Designing a minibinder against a Mucilaginibacter amino-acid N-acetyltransferase

A leucine on a surface helix marks this site on the Mucilaginibacter amino-acid N-acetyltransferase, with the target's N-terminal strand nearby. Every structure and binding outcome here is a computational prediction, and none comes from an assay.

Target sequence: MKIENAANYRDEVIGLLATENLPVADLPLNLNNFLVALQNNEVIGVAGLEVYGTGALLRSLAVHAAHRGQGIADQLLQNISALGSLKGINELYLLTETAPAYFEKKGFVNITRAEVPAGVQQSSEFSHVCPQSAIVMKKII

Starting binder, 79 residues: GEESKEESRRELERLFKKMGVDDDVEELLKRFRKLLEELKKKGKEFTAEEFKKFLKKNGFKDEKHYGDIYIAFLSFVNQ

Predicted structure:
Amino acid sequence: MKIENAANYRDEVIGLLATENLPVADLPLNLNNFLVALQNNEVIGVAGLEVYGTGALLRSLAVHAAHRGQGIADQLLQNISALGSLKGINELYLLTETAPAYFEKKGFVNITRAEVPAGVQQSSEFSHVCPQSAIVMKKII
Amino acid sequence: GEESKEESRRELERLFKKMGVDDDVEELLKRFRKLLEELKKKGKEFTAEEFKKFLKKNGFKDEKHYGDIYIAFLSFVNQ
């Protein structure tokens, strides 16, 4: 298994996200801030950042169902966090309906939507793609 | 893959010229792989902080492109 930039894997990323019932219509035109996990040249995981100044939205974290339980989500999160830090990002924000306990173990804390910077709130995920009932979480990186 | 590695090598060469770094891509990658082996022997994780320190030590003083260098390096390492 290896982690690579997602720029050349757009169709595969769309396929994985669609299979996992995650948003695809609002994906950025280029995926330079996205990473894929590869096994046997197959995309088996994805994670991405949307950068807004020194804050970023962590989005599209997914692992193919057949490959779960192997630490792939952890590796994606570690690498996307490192990429964020290297780009000058100080804070990661995310929305989750189903996985708050996972992100808590990774150092994210629950916050209110009002606590999210205006730049991040302008994202499609915060403004209209994700339901208002989704849990908002933050990690200082 | 091999296409991704070749693309990443060309990107590193462009970044070296842009940043004024007079170094060889293959020699830098050798030094990077050696750092990773040393960290693994010590049971230490590779972090963004370690990568910044590595780049500064090797003449990359402007942090503006560190993310782009990191992306290119991913093609040459197994996770």
């Amino acid at each position: 298994m290896k982690i690579e930039n997602a720029a050349n894997y757009r169709d595969e990323v769309i396929g994985l996200l669609a299979t996992e019932n995650l948003p695809v219509a609002d994906l950025p035109l280029n995926l330079n801030n996205f990473l894929v996990a590869l096994q046997n040249n197959e995309v088996i995981g994805v994670a991405g950042l949307e950068v807004y100044g020194t804050g970023a939205l962590l989005r599209s974290l997914a692992v193919h169902a057949a490959h779960r339980g192997q630490g792939i989500a952890d590796q994606l999160l570690q690498n996307i966090s490192a990429l964020g830090s290297l780009k000058g990002i100080n804070e990661l924000y995310l929305l989750t309906e189903t996985a708050p306990a996972y992100f808590e173990k990774k150092g994210f804390v629950n916050i209110t939507r009002a606590e999210v910077p205006a730049g991040v709130q302008q994202s499609s995920e915060f403004s209209h793609v994700c339901p208002q009932s989704a849990i908002v979480m933050k990690k200082i990186i | 893959g091999e296409e991704s590695k070749e693309e990443s090598r060309r990107e590193l060469e462009r970044l070296f010229k842009k940043m004024g770094v007079d170094d060889d891509v293959e020699e830098l990658l050798k030094r990077f792989r050696k750092l990773l082996e040393e960290l693994k022997k010590k049971g230490k994780e590779f972090t963004a902080e370690e990568f910044k320190k590595f780049l500064k030590k090797n003449g990359f003083k402007d942090e503006k492109h560190y993310g782009d260098i990191y992306i290119a390096f991913l093609s040459f390492v197994n996770q």

The leucine is target Leu86. At the start it is surrounded by binder Ala48, Phe51 and Lys52 from helix 3, and Tyr66 and Tyr70 from helix 4. Binder Ile71 and Leu74 extend the contact toward the target's strand. All substitutions are in the binder, and each design is built on and compared with the incumbent, the best design so far.

1. Gly67 in helix 4 grazes target Leu83, Leu86 and Lys87, and Gln79 at the binder's end grazes target Lys2. Would Gly67Ala with Gln79Thr likely compromise the binder's hold? Result: Unlikely; the hold would probably tighten, and this becomes the incumbent. Ala67 rests against target Leu86 and Lys87, Thr79 hydrogen-bonds to the backbone of target Met1, and binder Ser75 gains a backbone hydrogen bond with target Lys2. Alanine may fill a gap and steady the helix, though neither substitution is tested alone.

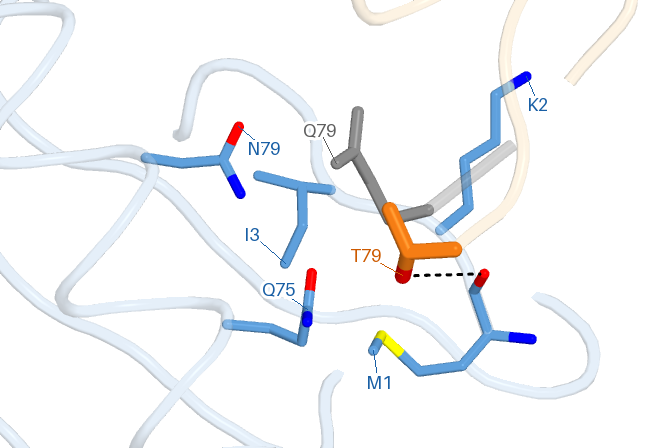
Gln79Thr near target Met1, Lys2 and Ile3, with the old side chain gray, the new one orange and target residues blue. These views use one predicted model apiece and draw its polar contacts as dashes; a bond that most other predictions lack is treated as absent in the text.

2. In helix 4, Tyr66 skims target Leu86, while Tyr70 hydrogen-bonds to target Asn79 and covers Ala82, Leu83 and Leu86. Does the Tyr66His, Tyr70Glu variant enhance predicted binding? Result: No, it reduces it greatly, and no reliable complex emerges. Replacing an aromatic ring with a charge over this nonpolar patch is a plausible cause.

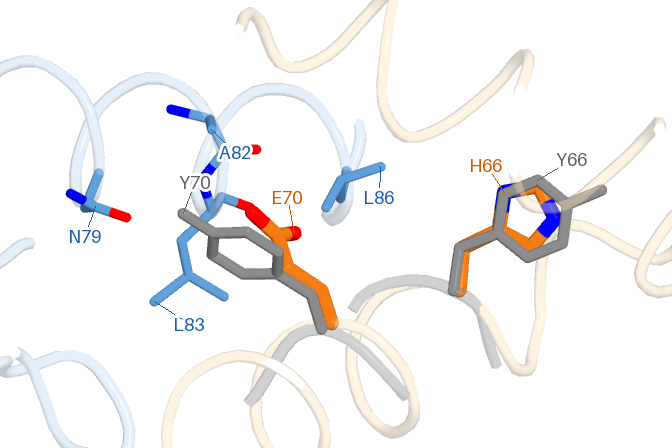
Tyr70Glu and Tyr66His, overlaid on the earlier pose, near target Asn79, Ala82, Leu83 and Leu86.

3. Binder Lys52 lies against target Leu86, Tyr70 covers the nonpolar patch, and Ser75 and Thr79 hydrogen-bond with target Lys2 and Met1, respectively. True or false: Lys52Arg, Tyr70Phe, Ser75Val and Thr79Gln together would favor predicted binding. Result: True, and all four are carried forward. Arg52 adds hydrogen bonds to target Ser85, including its backbone. Phe70 keeps the packing without the hydroxyl, and Val75 adds contact with target Glu4. The restored Gln79 keeps a backbone bond to target Met1, lies along Met1 to Ile3 and hydrogen-bonds to target Asn79. These additions probably outweigh the lost bonds, among them binder Ser4 to target Glu4.

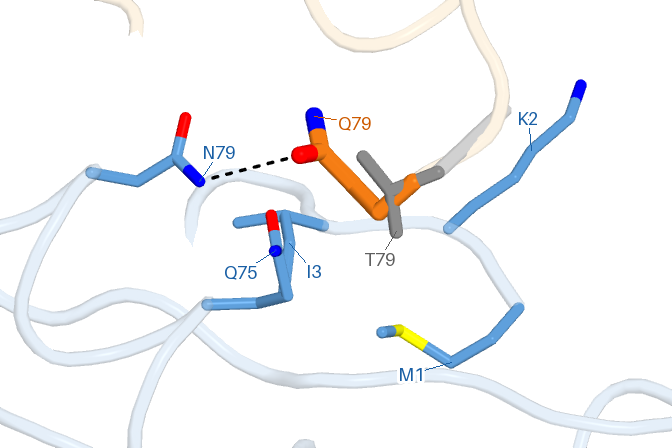
Thr79Gln near target Met1, Lys2, Ile3, Gln75 and Asn79.

4. Ser4 in helix 1 now only brushes target Glu4, and Asn78 in the binder's tail leans on target Lys2. Is the Ser4Arg, Asn78Ser variant predicted to bind worse than the incumbent? Result: Yes, far worse, with no dependable placement on the target. A shorter residue at 78 may support the tail less well.

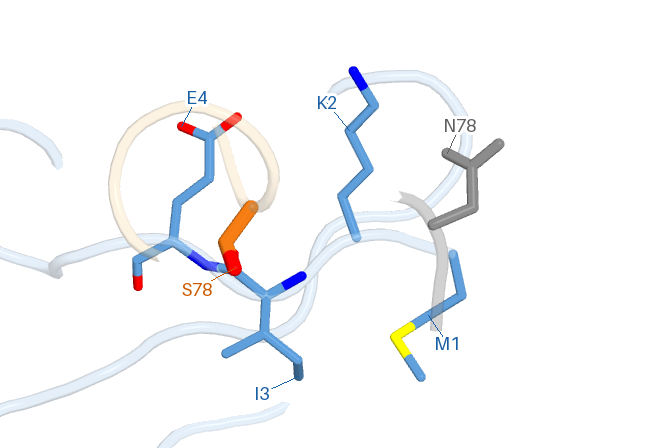
Asn78Ser, overlaid on the earlier pose, near target Met1 to Glu4.

5. Glu6 and Arg14 in helix 1 make no lasting contact with the target. Would Glu6Arg with Arg14Ala likely compromise the hold? Result: Unlikely; it probably stays about the same, and the incumbent remains. Neither new residue engages the target, which may explain the tolerance, although binder Ala67 loses contact with target Lys87.

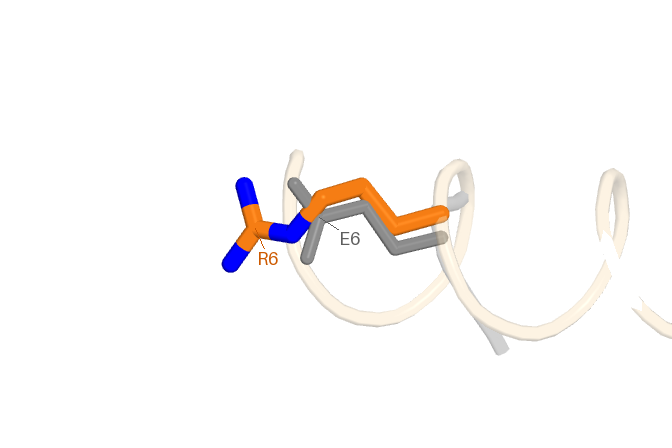
Glu6Arg, with no target residue close enough to draw.

6. Gly1 at the binder's start and Val25 in helix 2 also lack steady target contacts. Does the Gly1Ser, Val25Ala variant enhance predicted binding? Result: No, it reduces it sharply, leaving the binding position uncertain. The contacts do not explain this, though a smaller residue at 25 might weaken the binder's own fold.

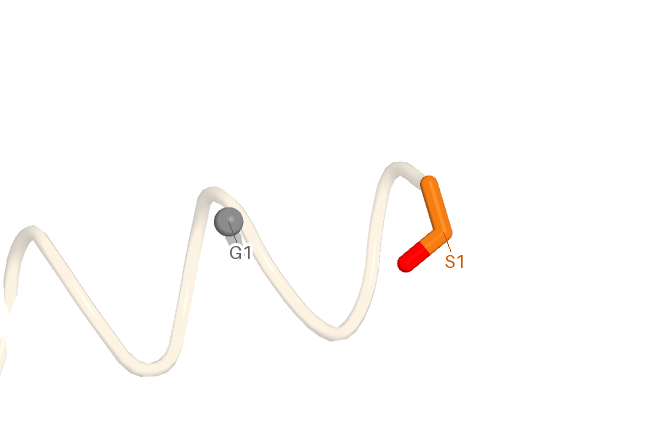
Gly1Ser, overlaid on the earlier pose, with no target residue close enough to draw.

7. Binder loop residues Glu45 and Thr47 graze target Gln78 and Ala82, respectively, and Leu74 in helix 4 sits against target Ile3. True or false: Glu45Lys, Thr47Met and Leu74Ile would favor predicted binding. Result: False; they would strongly disfavor it, and no convincing complex forms. Isoleucine branches nearer the backbone and may fit target Ile3 poorly, but the loop substitutions could equally be responsible.

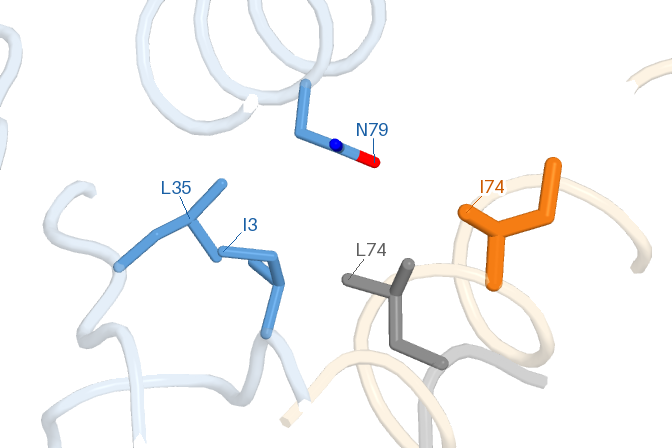
Leu74Ile, overlaid on the earlier pose, near target Ile3, Leu35 and Asn79.

8. Binder Glu7 brushes target Asn8, Arg52 bonds to target Ser85, Ala67 meets target Leu86 and Lys87, and Ile71 meets target Asn5 and Leu83. Is the Glu7Ser, Arg52Trp, Ala67Ile, Ile71Gln variant predicted to bind worse than the incumbent? Result: Yes, much worse, without a trustworthy placement. Tryptophan is unlikely to reproduce arginine's bonds, isoleucine may crowd position 67, and glutamine brings a polar group to a nonpolar contact.

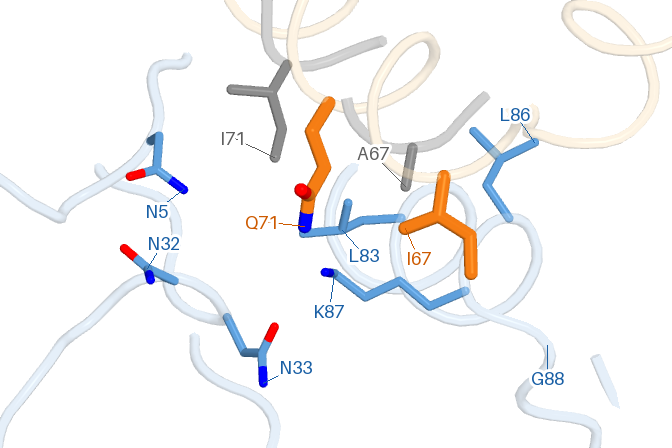
Ala67Ile and Ile71Gln, overlaid on the earlier pose, near target Asn5, Leu83, Leu86 and Lys87.

9. Ser8 in helix 1 and Asn58 in helix 3 have no persistent target partner. Would Ser8Ala with Asn58Leu likely compromise the hold? Result: Unlikely; it probably changes little, so the incumbent stays. Both remain off the interface. In the binder's tail, Val77 gains a backbone hydrogen bond with target Lys2 while Gln79 loses its packing against target Met1, perhaps an even trade.

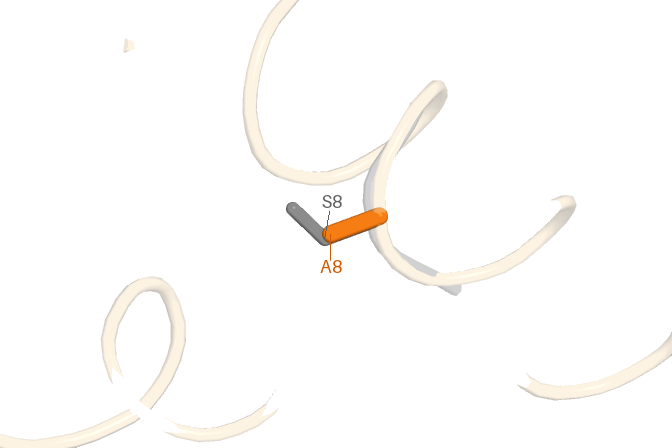
Ser8Ala, with no target residue close enough to draw.

10. Binder Glu45 skims target Gln78, while Ala67 and Ile71 face target Leu86 and Leu83, respectively. Does the Glu45Lys, Ala67Glu, Ile71Val variant enhance predicted binding? Result: No, it reduces it greatly, and the model finds no reliable arrangement. Glutamate may be too large and polar beside target Leu86, and valine may fall short of Leu83.

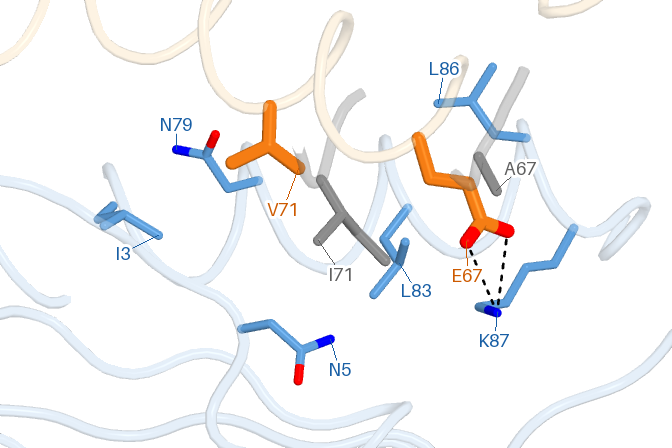
Ala67Glu and Ile71Val near target Asn5, Leu83, Leu86 and Lys87.

11. Binder loop residue Phe46 grazes target Gln78 and Ala82, Ile71 meets target Asn5 and Leu83, Leu74 meets target Ile3, and Val77 brushes target Lys2. True or false: Phe46Asn, Ile71Val, Leu74Lys and Val77Leu would favor predicted binding. Result: False; they would heavily disfavor it. Lys74 still touches target Ile3 and adds a hydrogen bond to target Asn79, which Asn46 grazes. However, Val71 loses target Leu83, Leu77 has no steady contact, and the backbone bonds to target Met1 and Lys2 disappear. One new bond apparently cannot offset these losses.

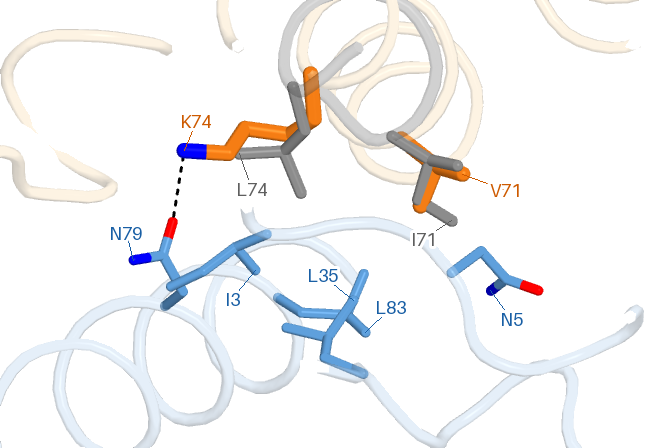
Leu74Lys and Ile71Val near target Ile3, Asn5, Asn79 and Leu83.

12. Binder Phe46 sits at the interface edge near target Ala82, Tyr66 rests on target Leu86, and Phe70 spans the nonpolar patch. Is the Phe46Leu, Tyr66Arg, Phe70Tyr variant predicted to bind worse than the incumbent? Result: Yes, far worse, with no credible complex. Earlier incumbents accommodate Tyr70, so the loss of the rings at 46 and 66 is the likelier cause.

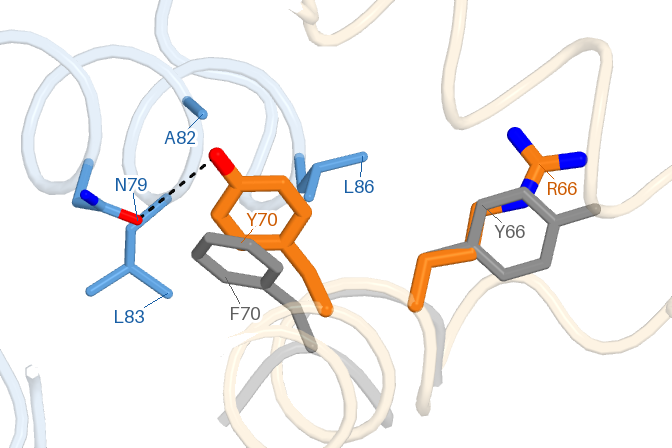
Phe70Tyr and Tyr66Arg near target Asn79, Ala82, Leu83 and Leu86.

13. Binder Phe46 grazes the target helix, Phe51 and Ile71 contact its Leu86 and Leu83, and Gln79 lies along the target's first residues. Would Phe46Ile, Phe51Leu, Ile71Tyr and Gln79Lys likely compromise the hold? Result: Yes, likely severely, as the placement becomes uncertain. Tyrosine may be too bulky at 71, and lysine at 79 may be repelled by target Lys2.

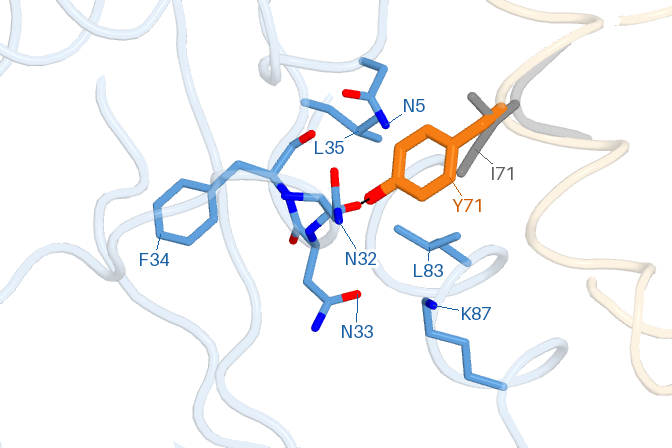
Ile71Tyr near target Asn5, Leu35, Leu83 and Lys87.

14. Binder Glu45 brushes target Gln78, Arg52 engages target Ser85 and Leu86, and Asn78 leans on target Lys2. Does the Glu45Leu, Arg52Leu, Asn78Asp variant enhance predicted binding? Result: No, it reduces it greatly. All three keep their nonspecific contacts, but Leu52 cannot make the side-chain hydrogen bonds to target Ser85, and binder Gln79 stops packing against target Met1. The missing bonds probably contribute.

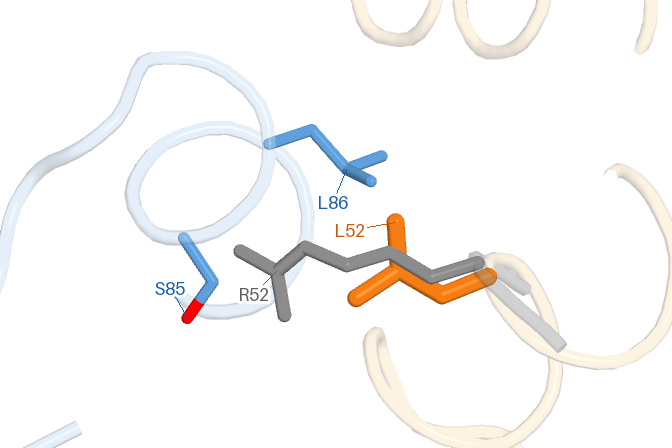
Arg52Leu near target Ser85 and Leu86.

15. Binder Phe51 touches target Leu86, Phe70 spans target Asn79 to Leu86, and Gln79 bonds to target Met1 and Asn79. True or false: Phe51Leu, Phe70Trp and Gln79Ser would favor predicted binding. Result: False; they would strongly disfavor it. Leu51 and Trp70 keep the nonpolar contacts, but Trp70 loses target Asn79, Ser79 has no steady partner, and binder Val75 loses its backbone bond with target Lys2. A loosened tail is a plausible reason.

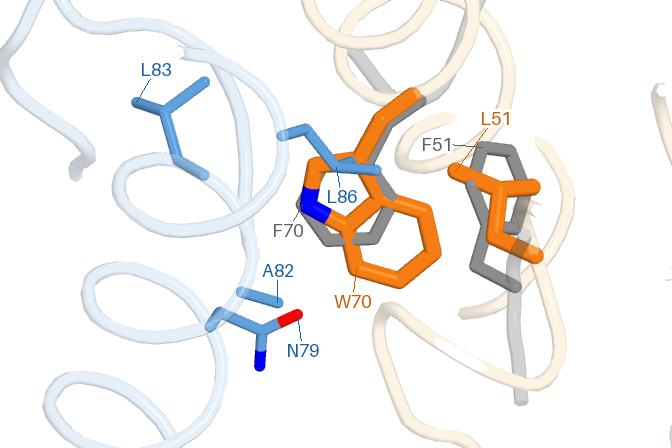
Phe70Trp and Phe51Leu near target Asn79, Ala82, Leu83 and Leu86.

16. Binder Lys5 lies near the like-charged target Lys2, Phe46 grazes target Ala82, Ala48 nestles against target Ala82 and Leu86, and Phe51 touches that leucine. Is the Lys5Gln, Phe46Asp, Ala48Leu, Phe51Gln variant predicted to bind worse than the incumbent? Result: Yes, much worse, and no secure placement is found. Any relief of repulsion is probably swamped by crowding at 48 and by polar groups replacing both rings.

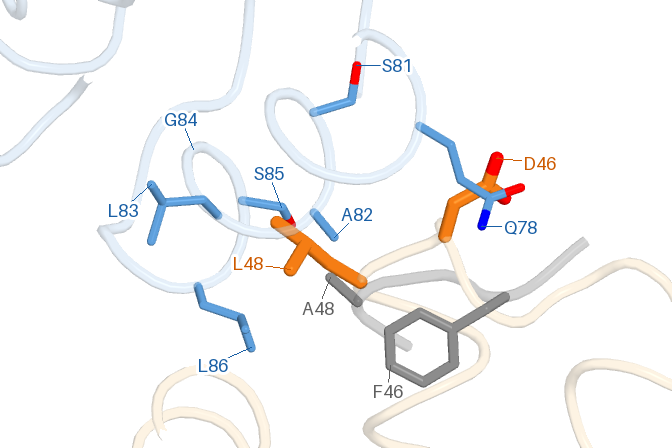
Ala48Leu and Phe46Asp, overlaid on the earlier pose, near target Gln78, Ala82, Ser85 and Leu86.

17. Binder Ser8 and loop residue Asp23 lack steady target contacts, while Ile71 meets target Asn5 and Leu83. Would Ser8Ala, Asp23Ile and Ile71Leu likely compromise the hold? Result: Unlikely; it would probably tighten, and this becomes the incumbent. Ala8 and Ile23 stay off the interface, and Leu71 keeps only target Leu83. No added contact explains the gain. Leucine may suit helix 4 better, but an indirect effect of the other substitutions is possible.

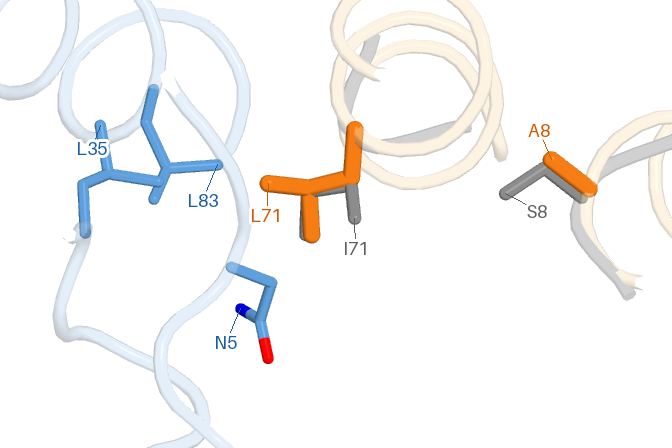
Ile71Leu and Ser8Ala, with target Asn5, Leu35 and Leu83.

18. Ser4 in helix 1, Lys56 in helix 3 and loop residue Glu63 have no lasting target contact in the incumbent. Does the Ser4Arg, Lys56Arg, Glu63Lys variant enhance predicted binding? Result: No, it is essentially unaltered, and the incumbent stays. Arg4 forms a salt bridge with target Glu4 and touches target Tyr9, while Arg56 and Lys63 remain unengaged. Binder Val77 gains a backbone bond with target Lys2, but Arg52 loses contact with target Leu86. An exposed salt bridge may be worth little. Its tolerance here also points toward Asn78Ser in design 4, although the backgrounds differ.

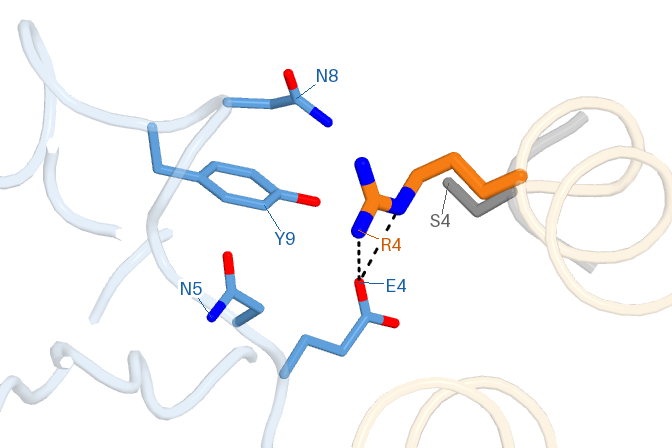
Ser4Arg near target Glu4, Asn5, Asn8 and Tyr9.

Design 17 is the best overall, with a confidently modelled interface and far better predicted binding than the start. It carries Ser8Ala, Asp23Ile, Lys52Arg, Gly67Ala, Tyr70Phe, Ile71Leu and Ser75Val.

Final binder: GEESKEEARRELERLFKKMGVDIDVEELLKRFRKLLEELKKKGKEFTAEEFRKFLKKNGFKDEKHYADIFLAFLVFVNQ

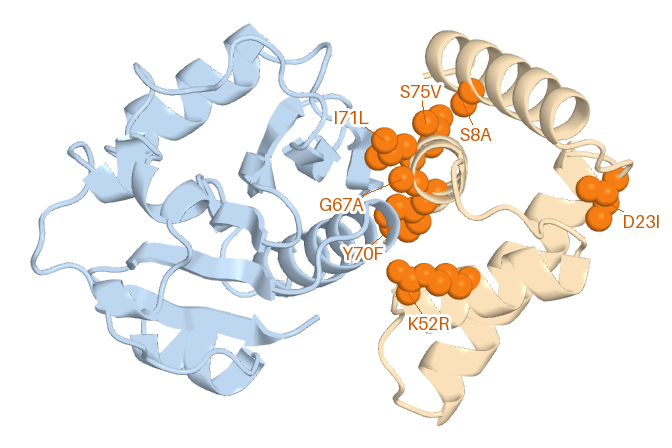
The final complex, with the target pale blue, the binder pale orange and side chains that differ from the start as orange spheres.

Because substitutions come in groups, the preference at each position is an inference. The predictions favor close nonpolar cover of target Ala82, Leu83 and Leu86, supplied by alanines at binder positions 48 and 67, aromatic rings at 51, 66 and 70, and leucine at 71. At the edges, they favor binder Arg52 bonding to target Ser85, Leu74 against target Ile3, and a tail whose Val75 and Gln79 make backbone hydrogen bonds with target Lys2 and Met1. They disfavor designs that put bulk at the alanine positions, introduce charge over the nonpolar patch, replace binder Phe46 or detach the tail.